Design review of an antibody Fv against a PSMD12/CSN4-like domain

The target is a PSMD12/CSN4-like N-terminal domain-containing protein from Triticinae, possibly a single domain of it.

Target sequence: MLSGIGLDSEIKMLDDTNKLSKCVQIARLYLEDDDAVNAEAFINKASFLVTNSNQEVLNLQYKVCYGRILDLKSCTSILCYLSN

Starting Fv, with VH and VL each numbered sequentially: VH: QVQLLESGGKLVKPGGSLRLSCAASGFTFSNYNMIWIRQAPGKGLEWISYIYALTGSPIYADSLMGRFTISRDNAKNSLYLQMNSLRTEDTAVYYCARDLISPKLDDDDDPYKSHWGQGTLVTVSS VL: DIVMTQSPLSLPVTPGEPASISCRSSQSLLDDDGFTYVEWYLQKPGQSPQLLIYLASDRASGVPDRFSGSGSGTDFTLKISRVEAEDAGVYYCMQRTEWPLTFGGGTKVEIK

Folding the sequences together gives this model.
Amino acid sequence: MLSGIGLDSEIKMLDDTNKLSKCVQIARLYLEDDDAVNAEAFINKASFLVTNSNQEVLNLQYKVCYGRILDLKSCTSILCYLSN
Amino acid sequence: QVQLLESGGKLVKPGGSLRLSCAASGFTFSNYNMIWIRQAPGKGLEWISYIYALTGSPIYADSLMGRFTISRDNAKNSLYLQMNSLRTEDTAVYYCARDLISPKLDDDDDPYKSHWGQGTLVTVSS
Amino acid sequence: DIVMTQSPLSLPVTPGEPASISCRSSQSLLDDDGFTYVEWYLQKPGQSPQLLIYLASDRASGVPDRFSGSGSGTDFTLKISRVEAEDAGVYYCMQRTEWPLTFGGGTKVEIK
């Protein structure tokens, strides 16, 4: 049965998917500029949605952004700096 | 179960320095953004500082004028607030808080739940 | 900075009656991502604040369904459909649309 509550949930889920996609794409753009801090800000916005997302491709893109932020952080350590 | 325990609050003279600590347990500390909030006696809540989980980048309230430094030690599950050039208006209970959502996908912790410490009192008085 | 203005400052309520708390922001809190980053907290006497509502209208884990949040743009409301004695305390709204994070001045709910 598609009740009003069920229909509202489907509409909210579709809208949330669009918001997740937008936040992830912005984070990717910041990562292309090696801007991990701003990328992290947008990953944090996306995190409100990704926990309940069943969009496999978007979740994977999110995980890639997450990993790249950690990789950039690692390269700012004194050990990473000295090895370059 | 999530626990946050602030410590280090005490009486300090104006111009002094003090370091607050927040010991975290019951969750993977390194996965969470962390926050300091203070509450002057009889007053409302004031955000002080925020530190991101992934980069460790800090953000501060402009009203602090560079006098406070937030830091974290993920190996020790600890959050810190170094307070310098203290003023009487810094007198407050200081709360440590875990932010609502970890950016790590599939963290099994219970999200959207409030996790604040009990607070530690800092008194700045001549 | 975004100023969050709460009203009323004090709200005496009879148990079982509804309560409504208003929060107005100095600028629109609709972010470019379509989210409205407004949270509501309750600080019971002698306790740390606890989250009630996030994203303007979503209830936090474990929060009873008598609490509801609504609003958009600059005007936000927290409603309690039937106030219970344990609901006494100071309620704060907060925004995280932009830095710095800012709280409202608080609304003290008293059970009479």

All structures and changes in binding described here come from computation, not measurement.

The first step is VL D33W, in CDR-L1, where the aspartate only grazes the target's K19, C23 and K45. Given this substitution, the binder is predicted to bind better. The tryptophan rests against the target's I26, F42 and K45, while VH L100 gains contact with target F48, and VH P111 and VH Y112 with target T51. A large ring probably suits this partly hydrophobic patch better than a short acid does. This variant becomes the parent.

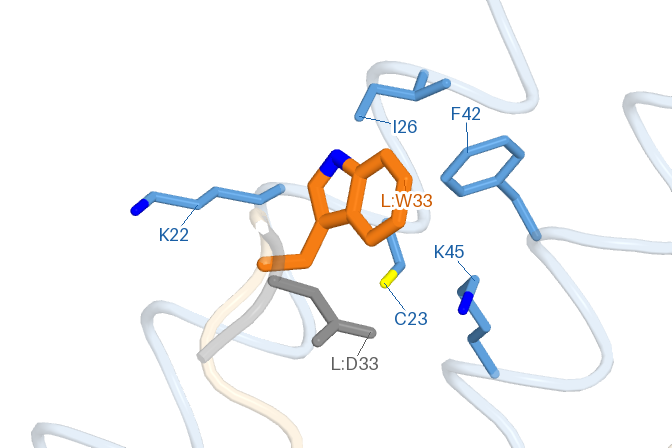
VL D33W beside target K22, C23, I26, F42 and K45, with the old side chain gray, the new one orange and target residues blue. Dashes in these pictures mark polar contacts in a single prediction; only those that persist from model to model count as bonds in the text.

Next comes VH N33L/T55R/Y112K. In the parent, VH N33 hydrogen-bonds to target N44, VH T55 sits against A36 and V37 and hydrogen-bonds to E40, and VH Y112 touches F48 and T51, also bonding to the F48 backbone. The model expects binding to fall sharply. It cannot place the variant reliably, so new contacts are unknown. Lost hydrogen bonds or crowding by arginine could contribute, but no substitution can be singled out.

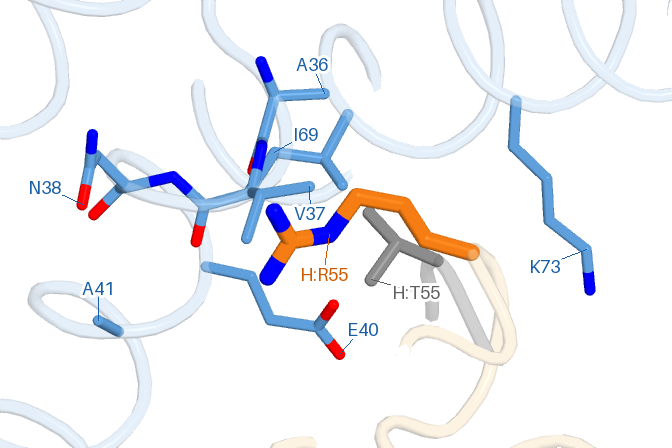
VH T55R, laid onto the parent's pose, near target A36, V37, E40 and K73.

VH Y112M changes only that CDR-H3 tyrosine, with its contacts to target F48 and T51. Predicted binding comes out level with the parent, which is retained. Methionine keeps the F48 contact but gives up T51 and the hydrogen bond, suggesting that nonpolar contact with F48 is enough here.

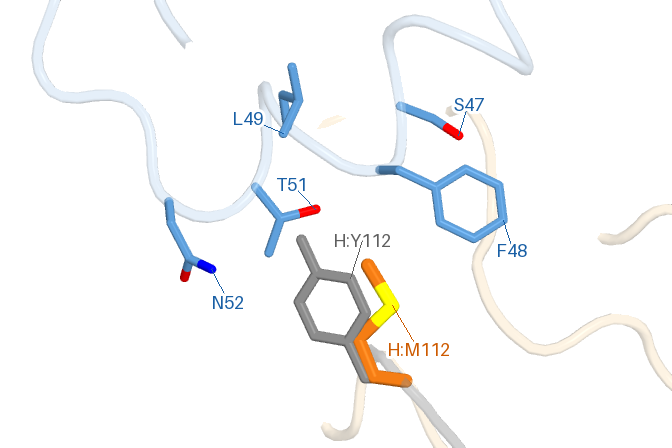
VH Y112M near target S47, F48 and T51.

The next step is VH L54K/VL G34F. The CDR-H2 leucine lies against target E40, Y66, I69 and L70, with backbone hydrogen bonds to E40 and K73, and the CDR-L1 glycine bonds through its backbone to K19. In short, the prediction is much worse. No trustworthy pose emerges. Lysine would bring charge into a largely hydrophobic site, and phenylalanine may not fit the glycine's place in the loop; either could be responsible.

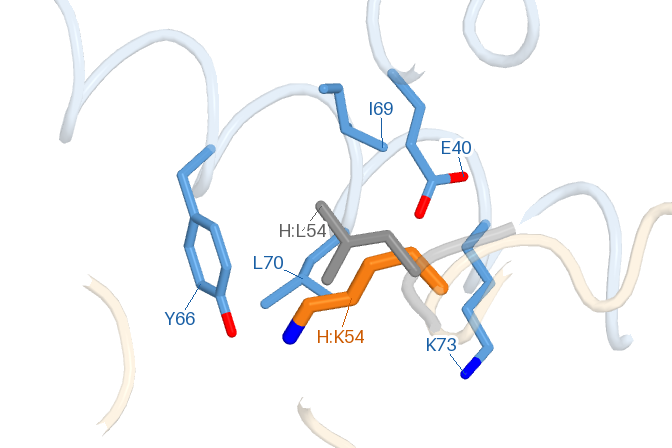
VH L54K, laid onto the parent's pose, among target E40, Y66, I69, L70 and K73.

VH P111T/VL Y37K replaces a proline touching target T51 and a tyrosine that contacts K45 and F48 and hydrogen-bonds to the K45 backbone. My read of the prediction is a large loss in affinity. The threonine has no stable contact. The lysine keeps the hydrogen bond and F48 but no longer lies along K45, and VH L100 and VH Y112 lose contacts, although VL W33 adds some. Repulsion from target K45 or a loosened CDR-H3 may be the cause.

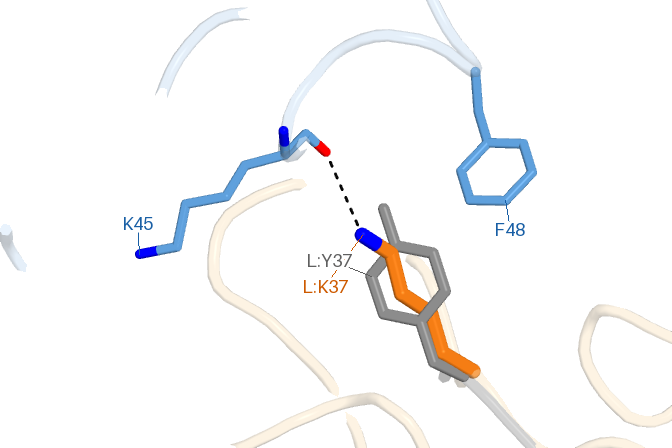
VL Y37K with target K45 and F48, the old binder laid onto the new pose.

VH N33I, in CDR-H1, changes the asparagine that hydrogen-bonds to target N44. Versus the parent, it is predicted to bind worse. Isoleucine still touches N44, but its side chain cannot hydrogen-bond, so the target's amide probably prefers a polar partner.

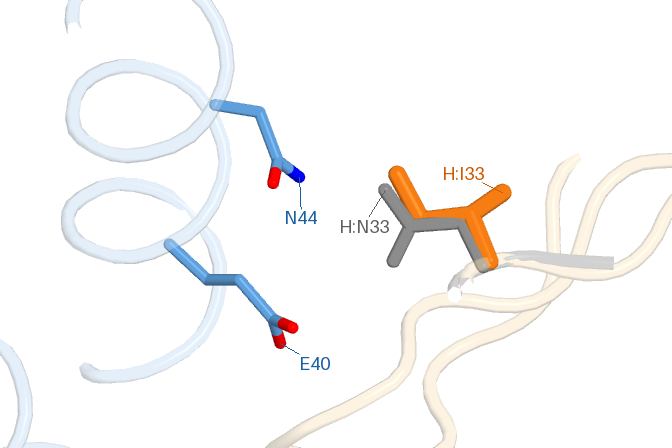
VH N33I near target E40 and N44.

VH Y112K/VL W33D changes the tyrosine on target F48 and T51 and the tryptophan on I26, F42 and K45. With these substitutions, the binder will likely bind far more weakly. The lysine retains only F48, the aspartate again just brushes the target, and the salt bridge from VH D106 to target K63 disappears. Undoing the first step presumably accounts for part of the loss, with the lysine's share uncertain.

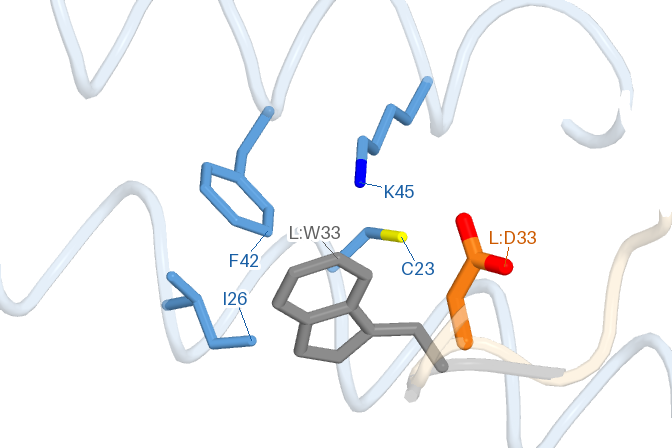
VL W33D near target C23, I26, F42 and K45.

VH T55S/VL Y54G alters the threonine on target A36, V37 and E40, along with a framework tyrosine on F48. The model expects a steep drop in binding. Serine preserves the E40 hydrogen bonds and the V37 contact but loses A36, and glycine leaves F48 altogether. Bonds from VH L54 to target K73 and VH D106 to K63 also go. Stripping a ring from F48 is a plausible cause, though the lost threonine methyl may matter too.

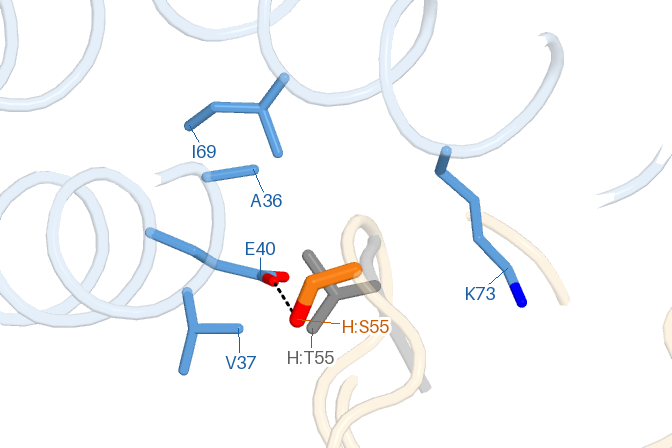
VH T55S near target A36, V37, E40, I69 and K73.

VH S57L/L105H changes a serine touching target V37 and a CDR-H3 leucine nestled among V50, N59, Y62 and K63. The computed result is a large loss relative to the parent. The new leucine still meets V37, but histidine leaves the site and only skims T51, and the VH D106 salt bridge is lost. The polar ring may fit poorly between these target helices, although its effect is not isolated.

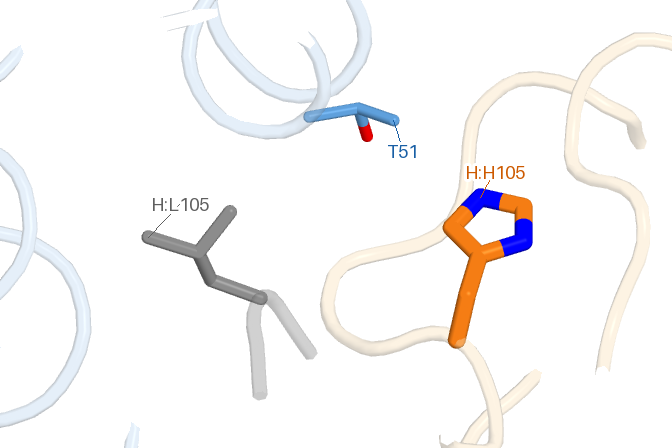
VH L105H near target T51, the old binder laid onto the new pose.

VH S57M/K104V changes the same serine on target V37 and a lysine lying against Y66. The predicted verdict is far worse. Methionine keeps V37, whereas valine loses Y66 and scarcely reaches Y62; VL G34 also loses its bond to target K19. Valine may be too short to cover the Y66 ring. Both this step and the last enlarge VH S57, however, so that could also be costly.

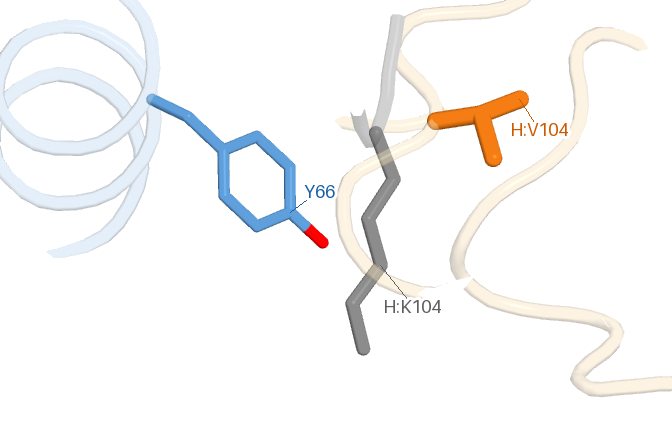
VH K104V beside target Y66.

The next step combines VH S102T/L105V with VL Y54W. The serine hardly meets target S47, the leucine contacts V50, N59, Y62 and K63, and the tyrosine rests on F48. I read the prediction as a gain in affinity. VH T102 makes a backbone hydrogen bond to S47, VH V105 fits against S47, V50 and Y62, and VL W54 stays on F48. Nearby, VH Y112 hydrogen-bonds to target T51, VL F35 reaches F48 and VH I101 shifts from S47 to N44, while VH Y52 and VH L100 lose contacts. The branched side chains may seat CDR-H3 better and the larger ring may cover F48 more fully, but credit is shared. All three pass into the new parent.

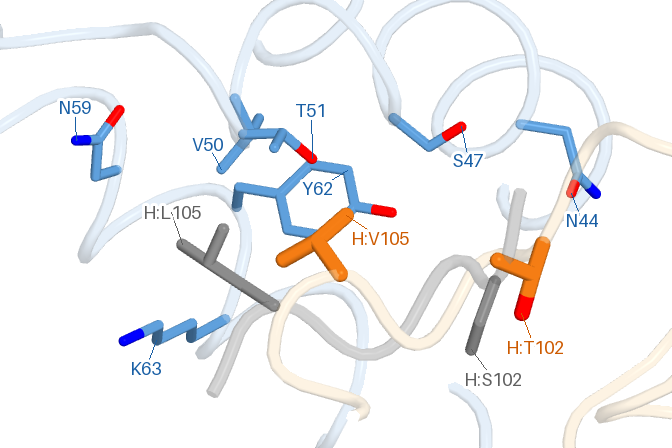
VH L105V and S102T near target N44, S47, V50, T51, Y62 and K63.

VL L55D changes a CDR-L2 leucine that also rests on target F48. Against the parent, its predicted binding is weaker. Aspartate makes no lasting contact, and VH Y112 loses its bond to target T51. A short, charged group is probably a poor neighbor for the phenyl ring.

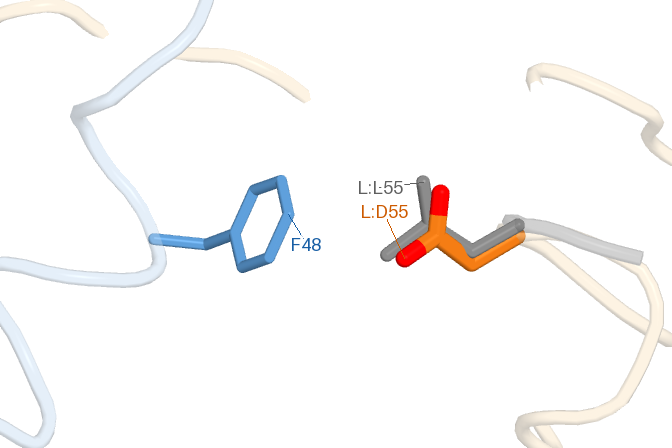
VL L55D beside target F48.

VH K104R/Y112Q/VL G34A changes the lysine on target Y66, the tyrosine on F48 and T51, and the glycine bonded to K19. Given these substitutions, the binder will likely bind about as well as before, so the parent stays. Arginine keeps Y66, glutamine and alanine only graze F48 and K19, and VH D106 regains its salt bridge to target K63. Gains may offset losses, or the weakened contacts may matter little.

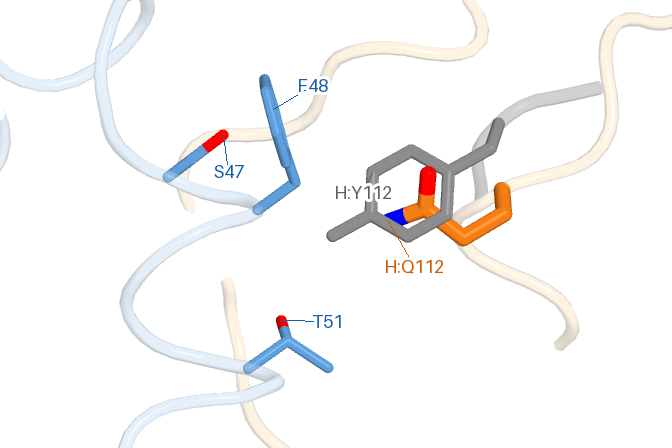
VH Y112Q near target S47, F48 and T51.

VH Y52W/V105S replaces the CDR-H2 tyrosine on target E40 and A41 and the valine on S47, V50 and Y62. The model expects binding to fall a long way. The pose is too uncertain to read contacts from. Tryptophan could crowd the target helix, and serine would give up nonpolar contact, but these explanations cannot be separated.

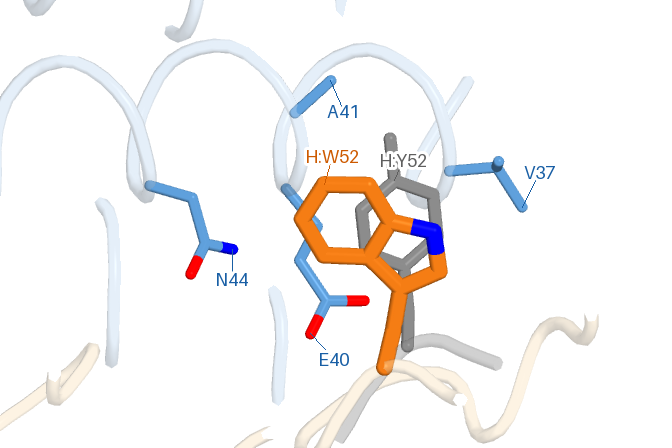
VH Y52W near target V37, E40, A41 and N44.

VH G56E/VL W33Y changes a CDR-H2 glycine with no consistent target contact and the tryptophan on target I26, F42 and K45. The computed outcome is a gain over the parent. Glutamate forms a salt bridge with K73. Tyrosine keeps the tryptophan's partners and adds K22, to which VL D32 now makes a backbone hydrogen bond. The charge pair and a better-fitting ring may both help, though neither is tested alone. Both are carried forward.

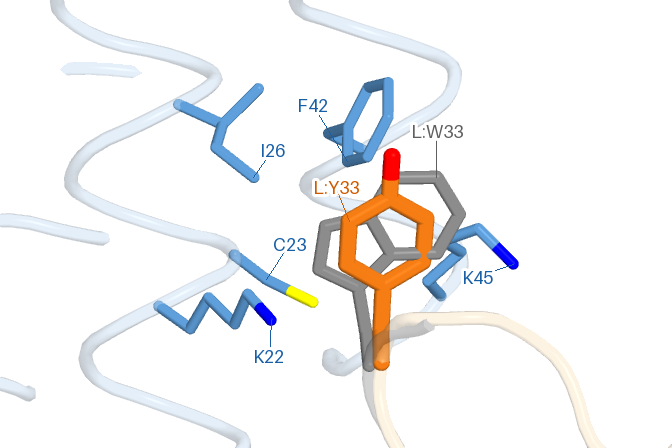
VL W33Y beside target K22, C23, I26, F42 and K45.

VH L54R/VL Y37W changes the leucine on target E40, Y66, I69 and L70 and the tyrosine that lies along K45 and bonds to its backbone. Summed up, the prediction is much worse. The model finds no dependable arrangement for the complex. As with the earlier lysine, positive charge may be unwelcome at the leucine's site, but tryptophan also removes the tyrosine hydroxyl, so the cause stays open.

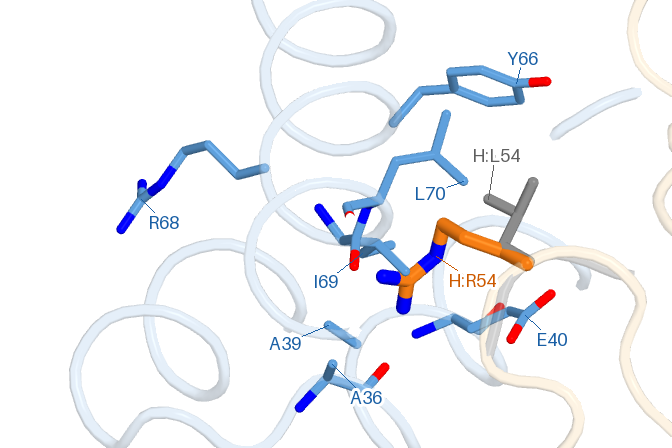
VH L54R, laid onto the parent's pose, near target E40, Y66, I69 and L70.

VH Y112P replaces the tyrosine that touches target F48 and hydrogen-bonds to T51. My reading of the model is a probable loss in affinity. Proline holds no contact with the target, and VL D32 loses its bond to target K22. Since methionine is tolerated, as is glutamine in combination despite scant contact, proline's constraint on the backbone may matter as much as the missing ring.

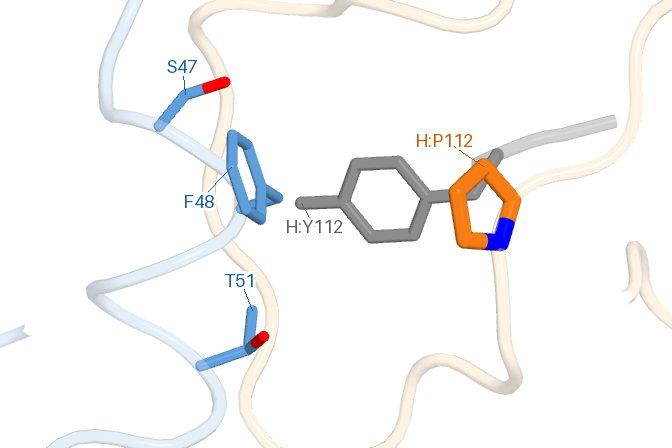
VH Y112P near target S47, F48 and T51.

VH P103S/V105N changes two CDR-H3 residues. The proline contacts target I43, N44 and Y66 and bonds through its backbone to Y62, and the valine meets S47, V50 and Y62. Compared with the parent, the variant is predicted to bind far worse. It has no reliable pose. Together the substitutions make this stretch more polar and less rigid, which may unseat the loop.

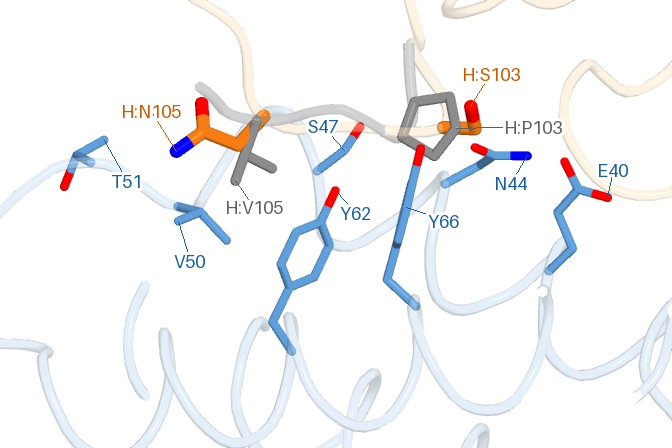
VH P103S and V105N near target N44, S47, V50, Y62 and Y66.

The best design carries VH G56E/S102T/L105V and VL D33Y/Y54W. It is predicted to bind far better than the starting Fv, with a confidently modelled interface.

Final sequence: VH: QVQLLESGGKLVKPGGSLRLSCAASGFTFSNYNMIWIRQAPGKGLEWISYIYALTESPIYADSLMGRFTISRDNAKNSLYLQMNSLRTEDTAVYYCARDLITPKVDDDDDPYKSHWGQGTLVTVSS VL: DIVMTQSPLSLPVTPGEPASISCRSSQSLLDDYGFTYVEWYLQKPGQSPQLLIWLASDRASGVPDRFSGSGSGTDFTLKISRVEAEDAGVYYCMQRTEWPLTFGGGTKVEIK

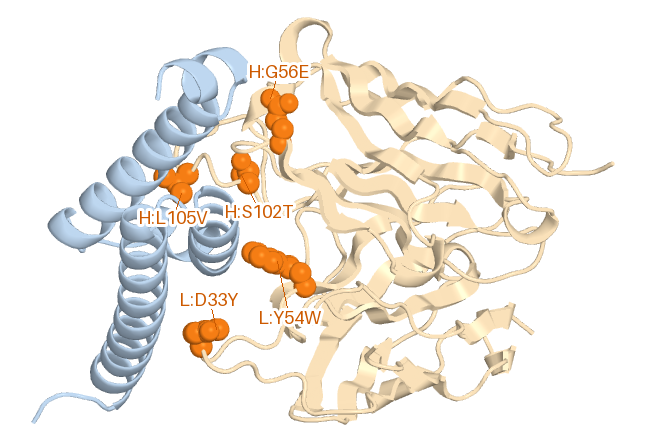
The final complex, with the target pale blue, the binder pale orange and side chains that differ from the start shown as orange spheres.

The predictions favor aromatic and nonpolar side chains over this target's exposed hydrophobic helix surfaces. An aromatic at VL 33, facing target I26, F42 and K45, has direct support from a single substitution, as does keeping leucine at VL 55 against F48. The best design also surrounds F48 with VL F35, VL W54 and VH Y112, the last of which tolerates methionine. From steps with several substitutions, and so less certainly, the predictions favor VH L54 against target Y66, I69 and L70, VH P103 and a long side chain at VH 104 against Y66, and a compact hydrophobe at VH 105 against V50 and Y62.

The favored polar contacts are VH N33 to target N44, VH T55 and the CDR-H2 backbone to E40, VH T102 to S47, and VL Y37 to the K45 backbone. Acids at VH 56 and VL 31 pair with target K73 and K45. The predictions argue against aspartate at VL 33 or VL 55, isoleucine at VH 33 and proline at VH 112. More tentatively, they disfavor positive charge at VH 54, polar residues at VH 105, larger residues at VH 57, and removing the ring at VL 37 or VL 54.